Interviewer: The target is an RNA polymerase sigma factor from Hyphomicrobiales, possibly just one domain of it.

Target sequence: MDAELIERAQRGDREAFGQFVSQHYDFIHAMAWRWSGSSTDADDIAQEVCVKLGSAIRGFRGASRFRTWLYTLTLNAARDHRRKHAREQQTVRAYTDEPQRDTTEEDDTVSTELWTAVRALPERQCAAVLLVYGEGLSHAAAADALGCSEATVSWHVHEARKRLKAMFGKEEV

Starting minibinder sequence: MENLTPDEQFVFWAKVFYEDILNDDEDDEEADKLYEKLKKNGMKDEEEAKKFAKFERKRKEKYEKKYEEFLEKERR

Co-folded model of the target and the binder:
């Protein structure tokens, strides 16, 4: 199924490419949202992924590599988006773009604190946690997406957990 | 999990992961032991690297079971 759509899209069939994107868009958008924490940023990131797929799909072989490539494209787009807006995020309160009003403050506070801490981690530690614990990828799949070994993914997850535990375990009741 | 919005998944994920981080001291100590061995050898020892990766996979499996149990309670 996907192999036929991929081959047609590779030959420049715009309708096949559109169908292929439609099949994967919800997945791409959900990943982008988890990386950004903002529905607005997720739309932008997902759109960038779709643009990059147009070029990348022409050079791709093998359906099994496509899912790893999709994670990689989305990860790279989200990292690029974060770098472009790092100054603005420090100046503008990104917290108010996605959360509902004050009525969900308790749930927003816990999720916001964890997300802020995870996003403050070095990029590879942040990526490892999100891919393995957020997206549910195996360590092998996450390693493939990050271009490293499974042991390196485990290394990043370990360092991330230590930093997060230090941040939250020290808080006084 | 099928019917959760991204926001609902993120809140539950954050709650379960946050508590897992705070309450997983025995696994943290074992992970530190494996990490320190790799740190000294620069990740050149493939057997120790495989042990570390296997340990972290098992931690993730425990997390997934806790997450599934949490979701079942919320659905009731």
């Amino acid at each position: 199924m996907d192999a036929e759509l991929i081959e047609r899209a590779q030959r420049g069939d715009r309708e096949a490419f559109g169908q292929f994107v439609s099949q994967h868009y919800d997945f791409i958008h959900a990943m982008a949202w988890r990386w950004s924490g903002s529905s607005t940023d997720a739309d932008d990131i997902a759109q960038e992924v779709c643009v990059k797929l147009g070029s990348a799909i022409r050079g791709f072989r093998g359906a099994s590599r496509f899912r790893t490539w999709l994670y990689t494209l989305t990860l790279n787009a989200a990292r690029d988006h974060r770098r472009k807006h790092a100054r603005e995020q420090q100046t503008v309160r990104a917290y108010t773009d996605e959360p509902q009003r004050d009525t969900t403050e308790e749930d927003d506070t816990v999720s916001t604190e964890l997300w802020t801490a995870v996003r403050a981690l070095p990029e590879r530690q942040c990526a490892a946690v999100l891919l393995v614990y957020g997206e549910g990828l195996s360590h092998a799949a996450a390693a493939d997406a990050l271009g490293c070994s499974e042991a390196t993914v485990s290394w990043h997850v370990h360092e991330a957990r230590k930093r997060l535990k230090a941040m939250f375990g020290k808080e006084e009741v | 999990m099928e019917n959760l919005t991204p926001d609902e998944q993120f809140v539950f994920w954050a709650k379960v992961f946050y508590e897992d981080i705070l309450n997983d001291d025995e696994d943290d100590e074992e992970a530190d032991k494996l990490y320190e061995k790799l740190k000294k050898n620069g990740m050149k020892d493939e057997e120790e690297a495989k042990k570390f990766a296997k340990f972290e996979r098992k931690r993730k499996e425990k997390y997934e079971k806790k997450y599934e149990e949490f979701l079942e309670k919320e659905r009731r």

All structures and binding effects here are predictions, not measurements, and may be mistaken.

The first variant is D28→Q, in binder helix 2, where the aspartate forms a salt bridge with target K165. What happens?

Designer: Computed binding holds level, so the starting design stays. Glutamine only grazes target H158, R161 and K162, and the bridge appears dispensable.

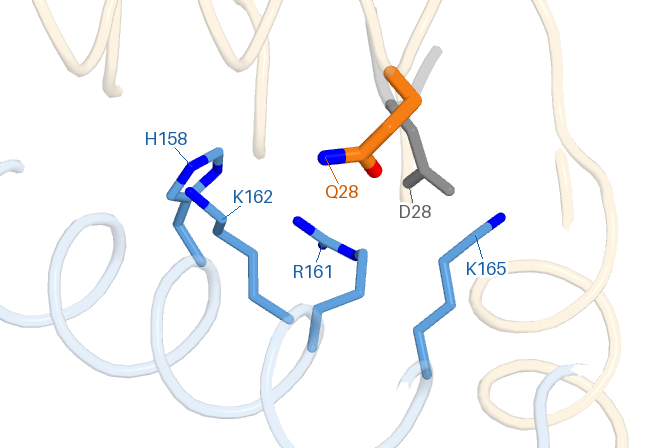
D28→Q with target H158, R161, K162 and K165, showing the old side chain in gray, the new in orange and the target's residues in blue. The close-ups each come from a single predicted structure, whose polar contacts are dashed; only those that persist from model to model count as bonds in the text.

Interviewer: What about A14→G, in helix 1? The alanine rests against target S111.

Designer: The predicted effect is positive, making this the best design so far. Glycine forms a backbone-to-backbone hydrogen bond with target Y133, and binder W13, D20 and I21 gain contacts. Removing the methyl group may let the helix settle closer.

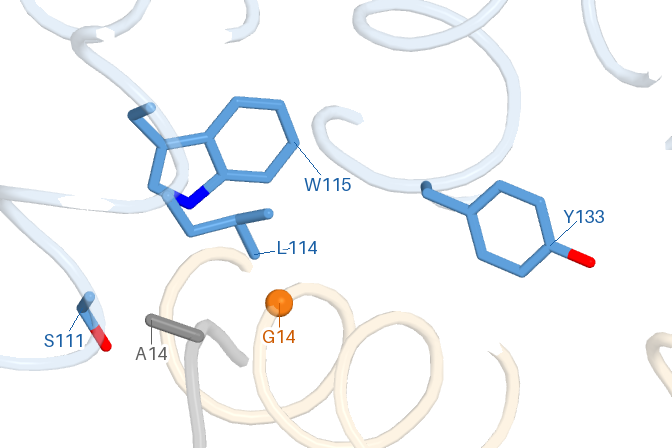
A14→G with target S111, L114, W115 and Y133.

Interviewer: Keeping G14, we come to R59→L in helix 3. The arginine lies against target R161, positive charge beside positive charge.

Designer: Computed binding goes down sharply. Leucine hardly reaches target R161, and binder G14 loses its hydrogen bond. Arginines can stack despite their charge, so the long side chain's packing may outweigh the repulsion.

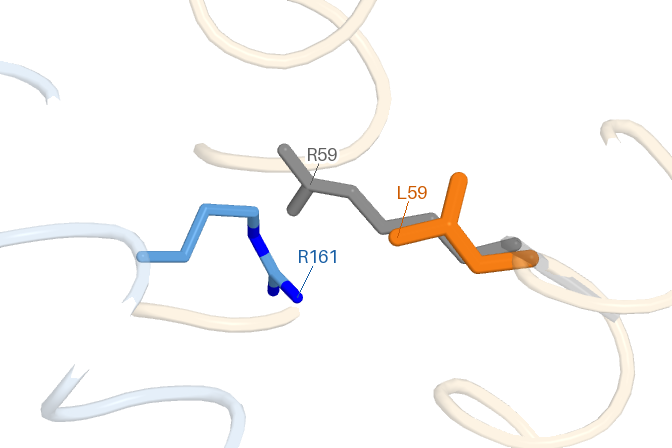
R59→L with target R161.

Interviewer: Next come M43→R and Y63→F together. The loop methionine touches target A151 and W155, while the helix 3 tyrosine has no consistent partner.

Designer: The prediction is essentially unchanged, and neither edit is kept. Arginine retains target W155 and hydrogen-bonds to T152, while phenylalanine meets target Y133. Gains and losses elsewhere may cancel out.

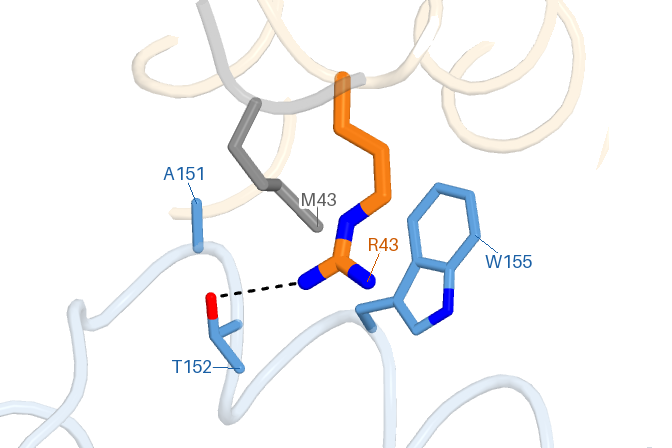
M43→R with target A151, T152 and W155.

Interviewer: And Y18→F with N23→E, both in helix 1? The tyrosine contacts target V110 and F168, and position 23 has a backbone hydrogen bond with target K165.

Designer: That variant underperforms in silico. Those contacts all survive, and phenylalanine adds target L114, but binder K15 loses its salt bridge to target D107 and the G14 bond disappears. The helix may shift, though either edit could be responsible.

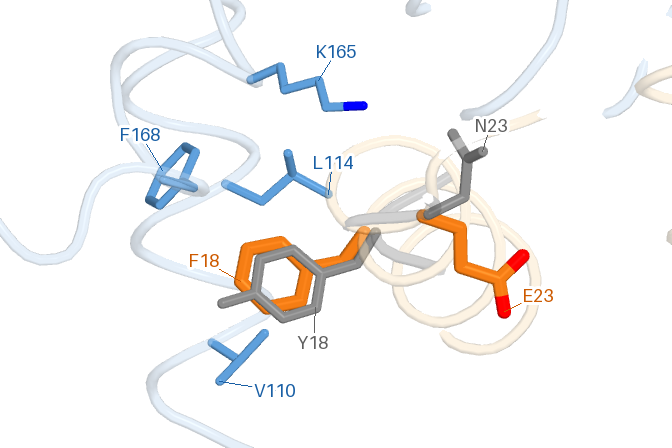
Y18→F and N23→E with target V110, L114, K165 and F168.

Interviewer: Now V11→A and A53→E. The valine, in helix 1, brushes target S111, and the alanine, in helix 3, sits against target E150.

Designer: The pair is predicted to diminish binding greatly. Position 11 still brushes target S111, while the glutamate contacts target A151 instead of E150. The same binder K15 and G14 interactions vanish. Repulsion between the two glutamates is plausible, but this variant cannot separate the edits.

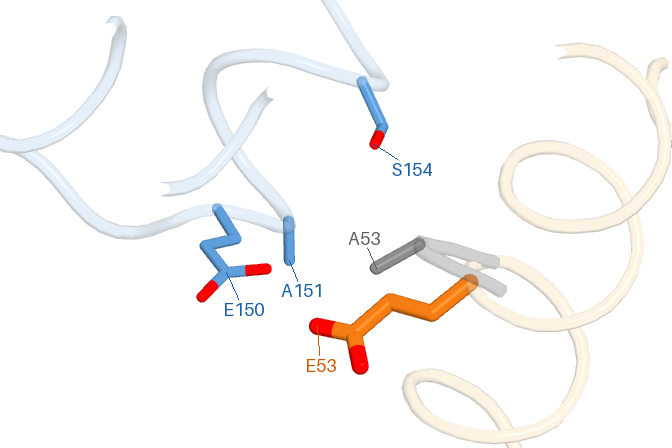
A53→E with target E150, A151 and S154.

Interviewer: How do F17→M and D32→Y fare? In helix 1, the phenylalanine nestles among target L114, V129, Y133 and L164. In helix 2, the aspartate hydrogen-bonds to target H158 and pairs with K162.

Designer: The predicted effect is strongly negative. Methionine gives up target L164 and reaches W115 and V118, while tyrosine finds no lasting partner. Losing the aspartate's polar bonds, the ring's fit in the hydrophobic patch, or both could explain it.

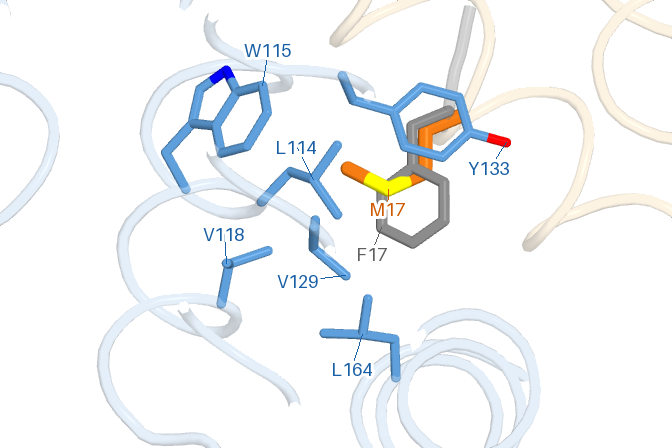
F17→M with target L114, W115, V118, V129, Y133 and L164.

Interviewer: Take D25→W with A53→Q. The helix 2 aspartate has no stable contact in the best design so far, and the alanine adjoins target E150.

Designer: Computed binding goes down. Tryptophan finds no partner either. Glutamine keeps target E150 and hydrogen-bonds to the A151 backbone, but binder G14, I21 and N23 lose backbone bonds. Position 53 may have little room, or an unpartnered tryptophan may be costly.

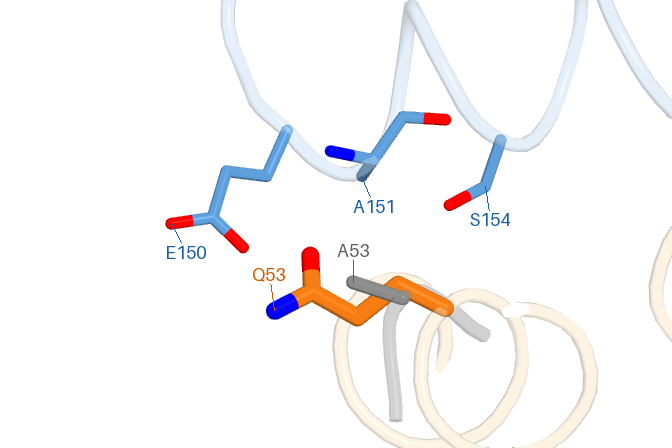
A53→Q with target E150, A151 and S154.

Interviewer: What does D7→K do? This helix 1 aspartate only skims target W33 and R34.

Designer: It makes no real difference in silico and is set aside. Lysine lies against the ring of target W33, but binder P6 and G14 lose backbone bonds while F10 gains one, perhaps an even trade.

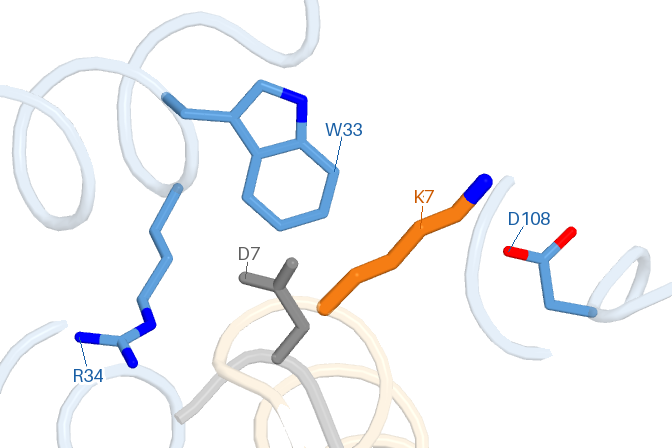
D7→K with target W33, R34 and D108.

Interviewer: Then A31→L and E56→K. The helix 2 alanine lightly touches target H158. The helix 3 glutamate contacts target H139 and S154 and forms a salt bridge with R161.

Designer: This variant underperforms badly in silico. The binder cannot be placed reliably, so there are no new contacts to read. Lysine might repel target R161, or leucine might crowd the interface.

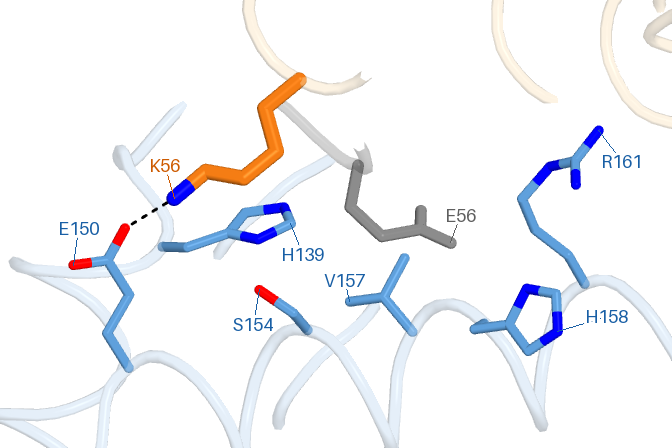
E56→K with target H139, E150, S154, V157, H158 and R161.

Interviewer: Consider Y18→F with F52→S. The tyrosine touches target V110 and F168, and the helix 3 phenylalanine leans on target S154, W155 and H158.

Designer: Computed binding falls steeply, again without a trustworthy structure. Serine would remove a large hydrophobic surface beside target W155, a likely cost. However, Y18→F also appears in an earlier underperforming pair and may contribute.

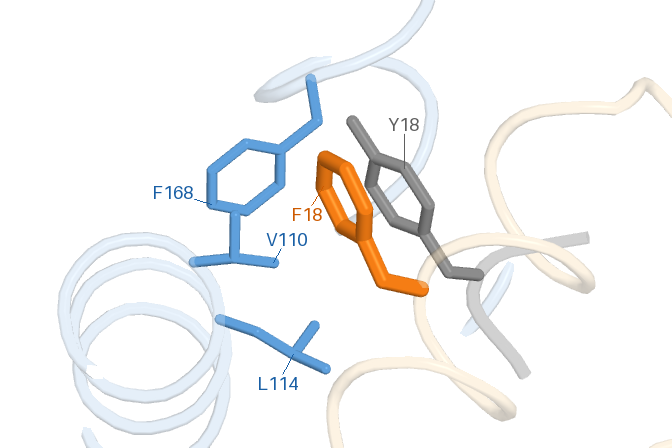
Y18→F with target V110, L114 and F168.

Interviewer: What about D7→K combined with W13→K? The aspartate skims target W33 and R34, and the helix 1 tryptophan lies against target Y133 and G136.

Designer: Together they are predicted to boost binding, and this becomes the best design so far. Binder K7 meets target W33, and binder K13 hydrogen-bonds to the backbone of target G134. Binder F10 and V11 gain backbone bonds, while P6 and G14 lose theirs, so the G14 bond seems inessential. Since D7→K alone is neutral, W13→K probably matters, by itself or in combination. A flexible amine may suit this exposed backbone better than a bulky ring.

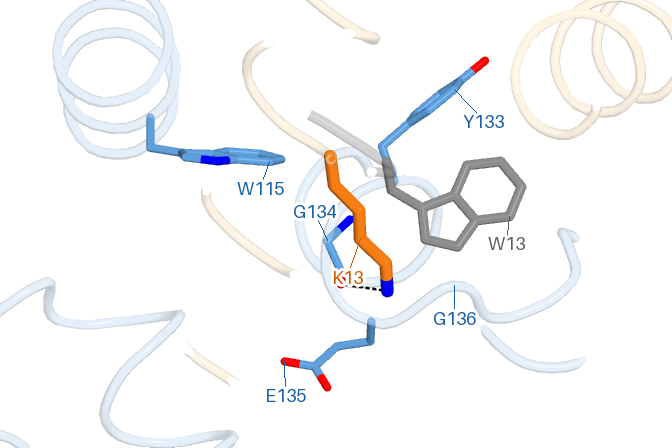
W13→K with target W115, Y133, G134, E135 and G136.

Interviewer: With K7, K13 and G14 in place, the edit is L22→M. The helix 1 leucine touches target F168.

Designer: The predicted effect is neutral, so leucine stays. Methionine keeps target F168 and adds K165, suggesting that either hydrophobic side chain serves.

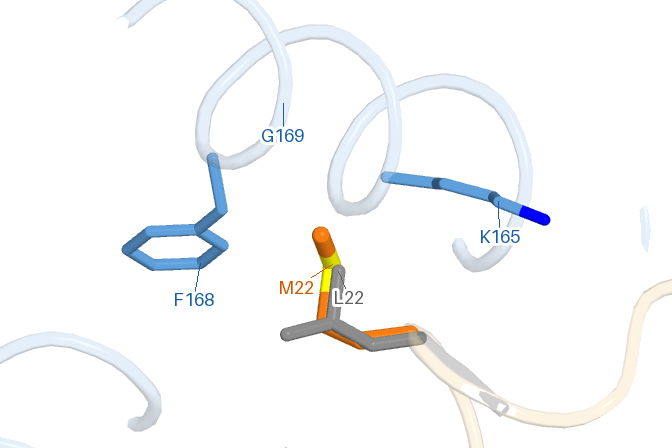
L22→M with target K165, F168 and G169.

Interviewer: And V11→A alone? Position 11 now has a backbone hydrogen bond with target S111.

Designer: Computed binding hardly moves, and valine remains. The bond persists, as it needs no particular side chain. This points to A53→E as the problem in the earlier pair, although the surrounding design has since changed.

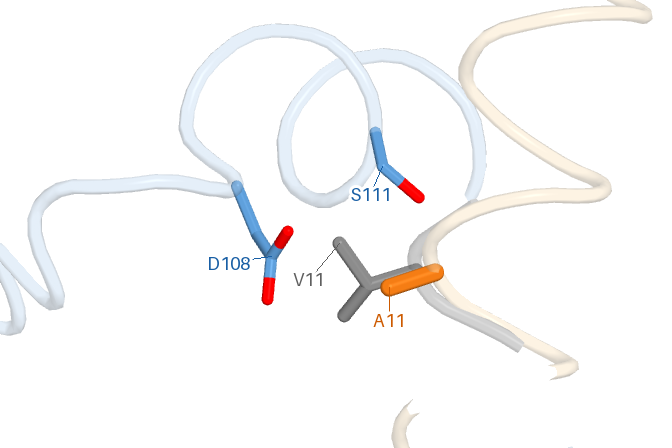
V11→A with target D108 and S111.

Interviewer: How about D28→F, replacing the aspartate paired with target K165?

Designer: It performs about equally in silico and is not adopted. The ring lies against target H158, K162 and K165, while binder D24 and E36 pick up salt bridges with those lysines. Nearby acids may compensate for the lost charge.

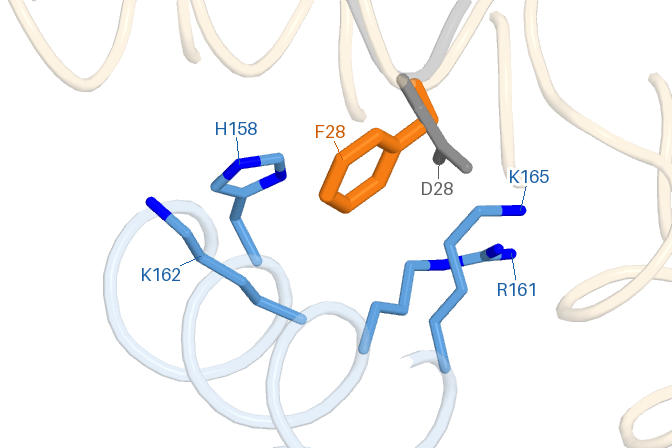
D28→F with target H158, R161, K162 and K165.

Interviewer: And M43→T, where the loop methionine touches target T152 and W155?

Designer: Predicted binding stays about the same, and methionine is retained. Threonine makes no persistent contact, so this position seems to contribute little.

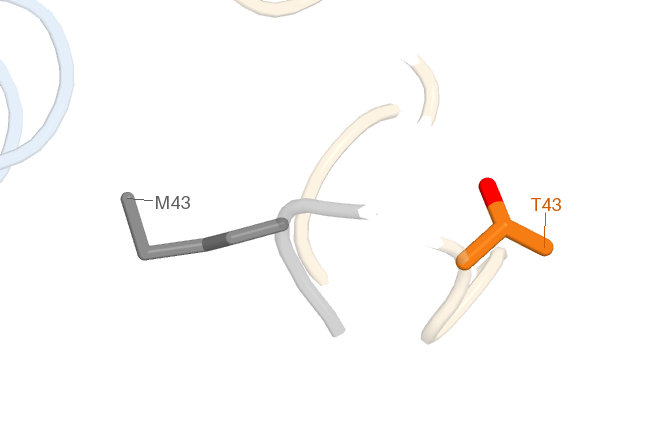
M43→T with the old binder overlaid on the new pose and no target residue near enough to draw.

Interviewer: Which design is best overall?

Designer: The one carrying D7→K, W13→K and A14→G. It far outperforms the start in silico, and its interface is predicted with confidence.

Final sequence: MENLTPKEQFVFKGKVFYEDILNDDEDDEEADKLYEKLKKNGMKDEEEAKKFAKFERKRKEKYEKKYEEFLEKERR

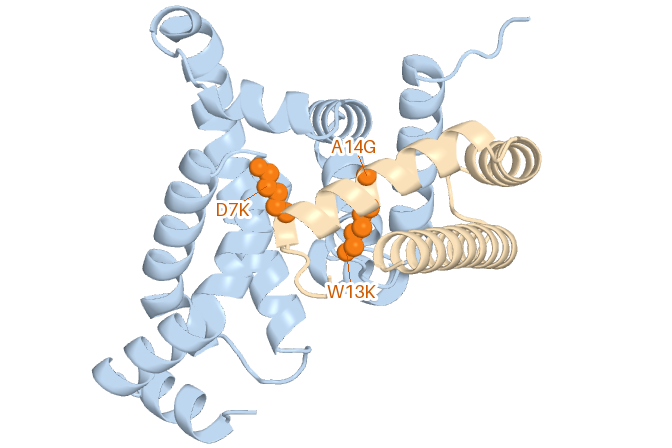
The final complex, with the target in pale blue, the binder in pale orange and side chains differing from the start as orange spheres.

Interviewer: What does this target want from a binder?

Designer: The predictions favor hydrophobic side chains on two faces. In helix 1, binder F10 covers target W33 and W115, F17 meets target L114, V129 and Y133, and Y18, I21 and L22 gather around target L164 and F168. On the other face, binder Y35, L38 and F52 surround target W155. Acidic binder residues, including D20, D24 and D32, complement target R161 and K162, while binder R57 pairs with target E150 and binder K60 bonds to the backbone of target G136 and L137. Several of these roles rest on modelled contacts alone.

The predictions also favor glycine at binder position 14, lysine at 13 alongside K7, and arginine at 59 despite its like-charged neighbor. Positions 11, 22, 28 and 43 tolerate the substitutions tried. Avoid leucine at 59 and, on the less certain evidence of paired edits, enlarging A53, reversing the charge of E56, or replacing F17, Y18, D32 or F52.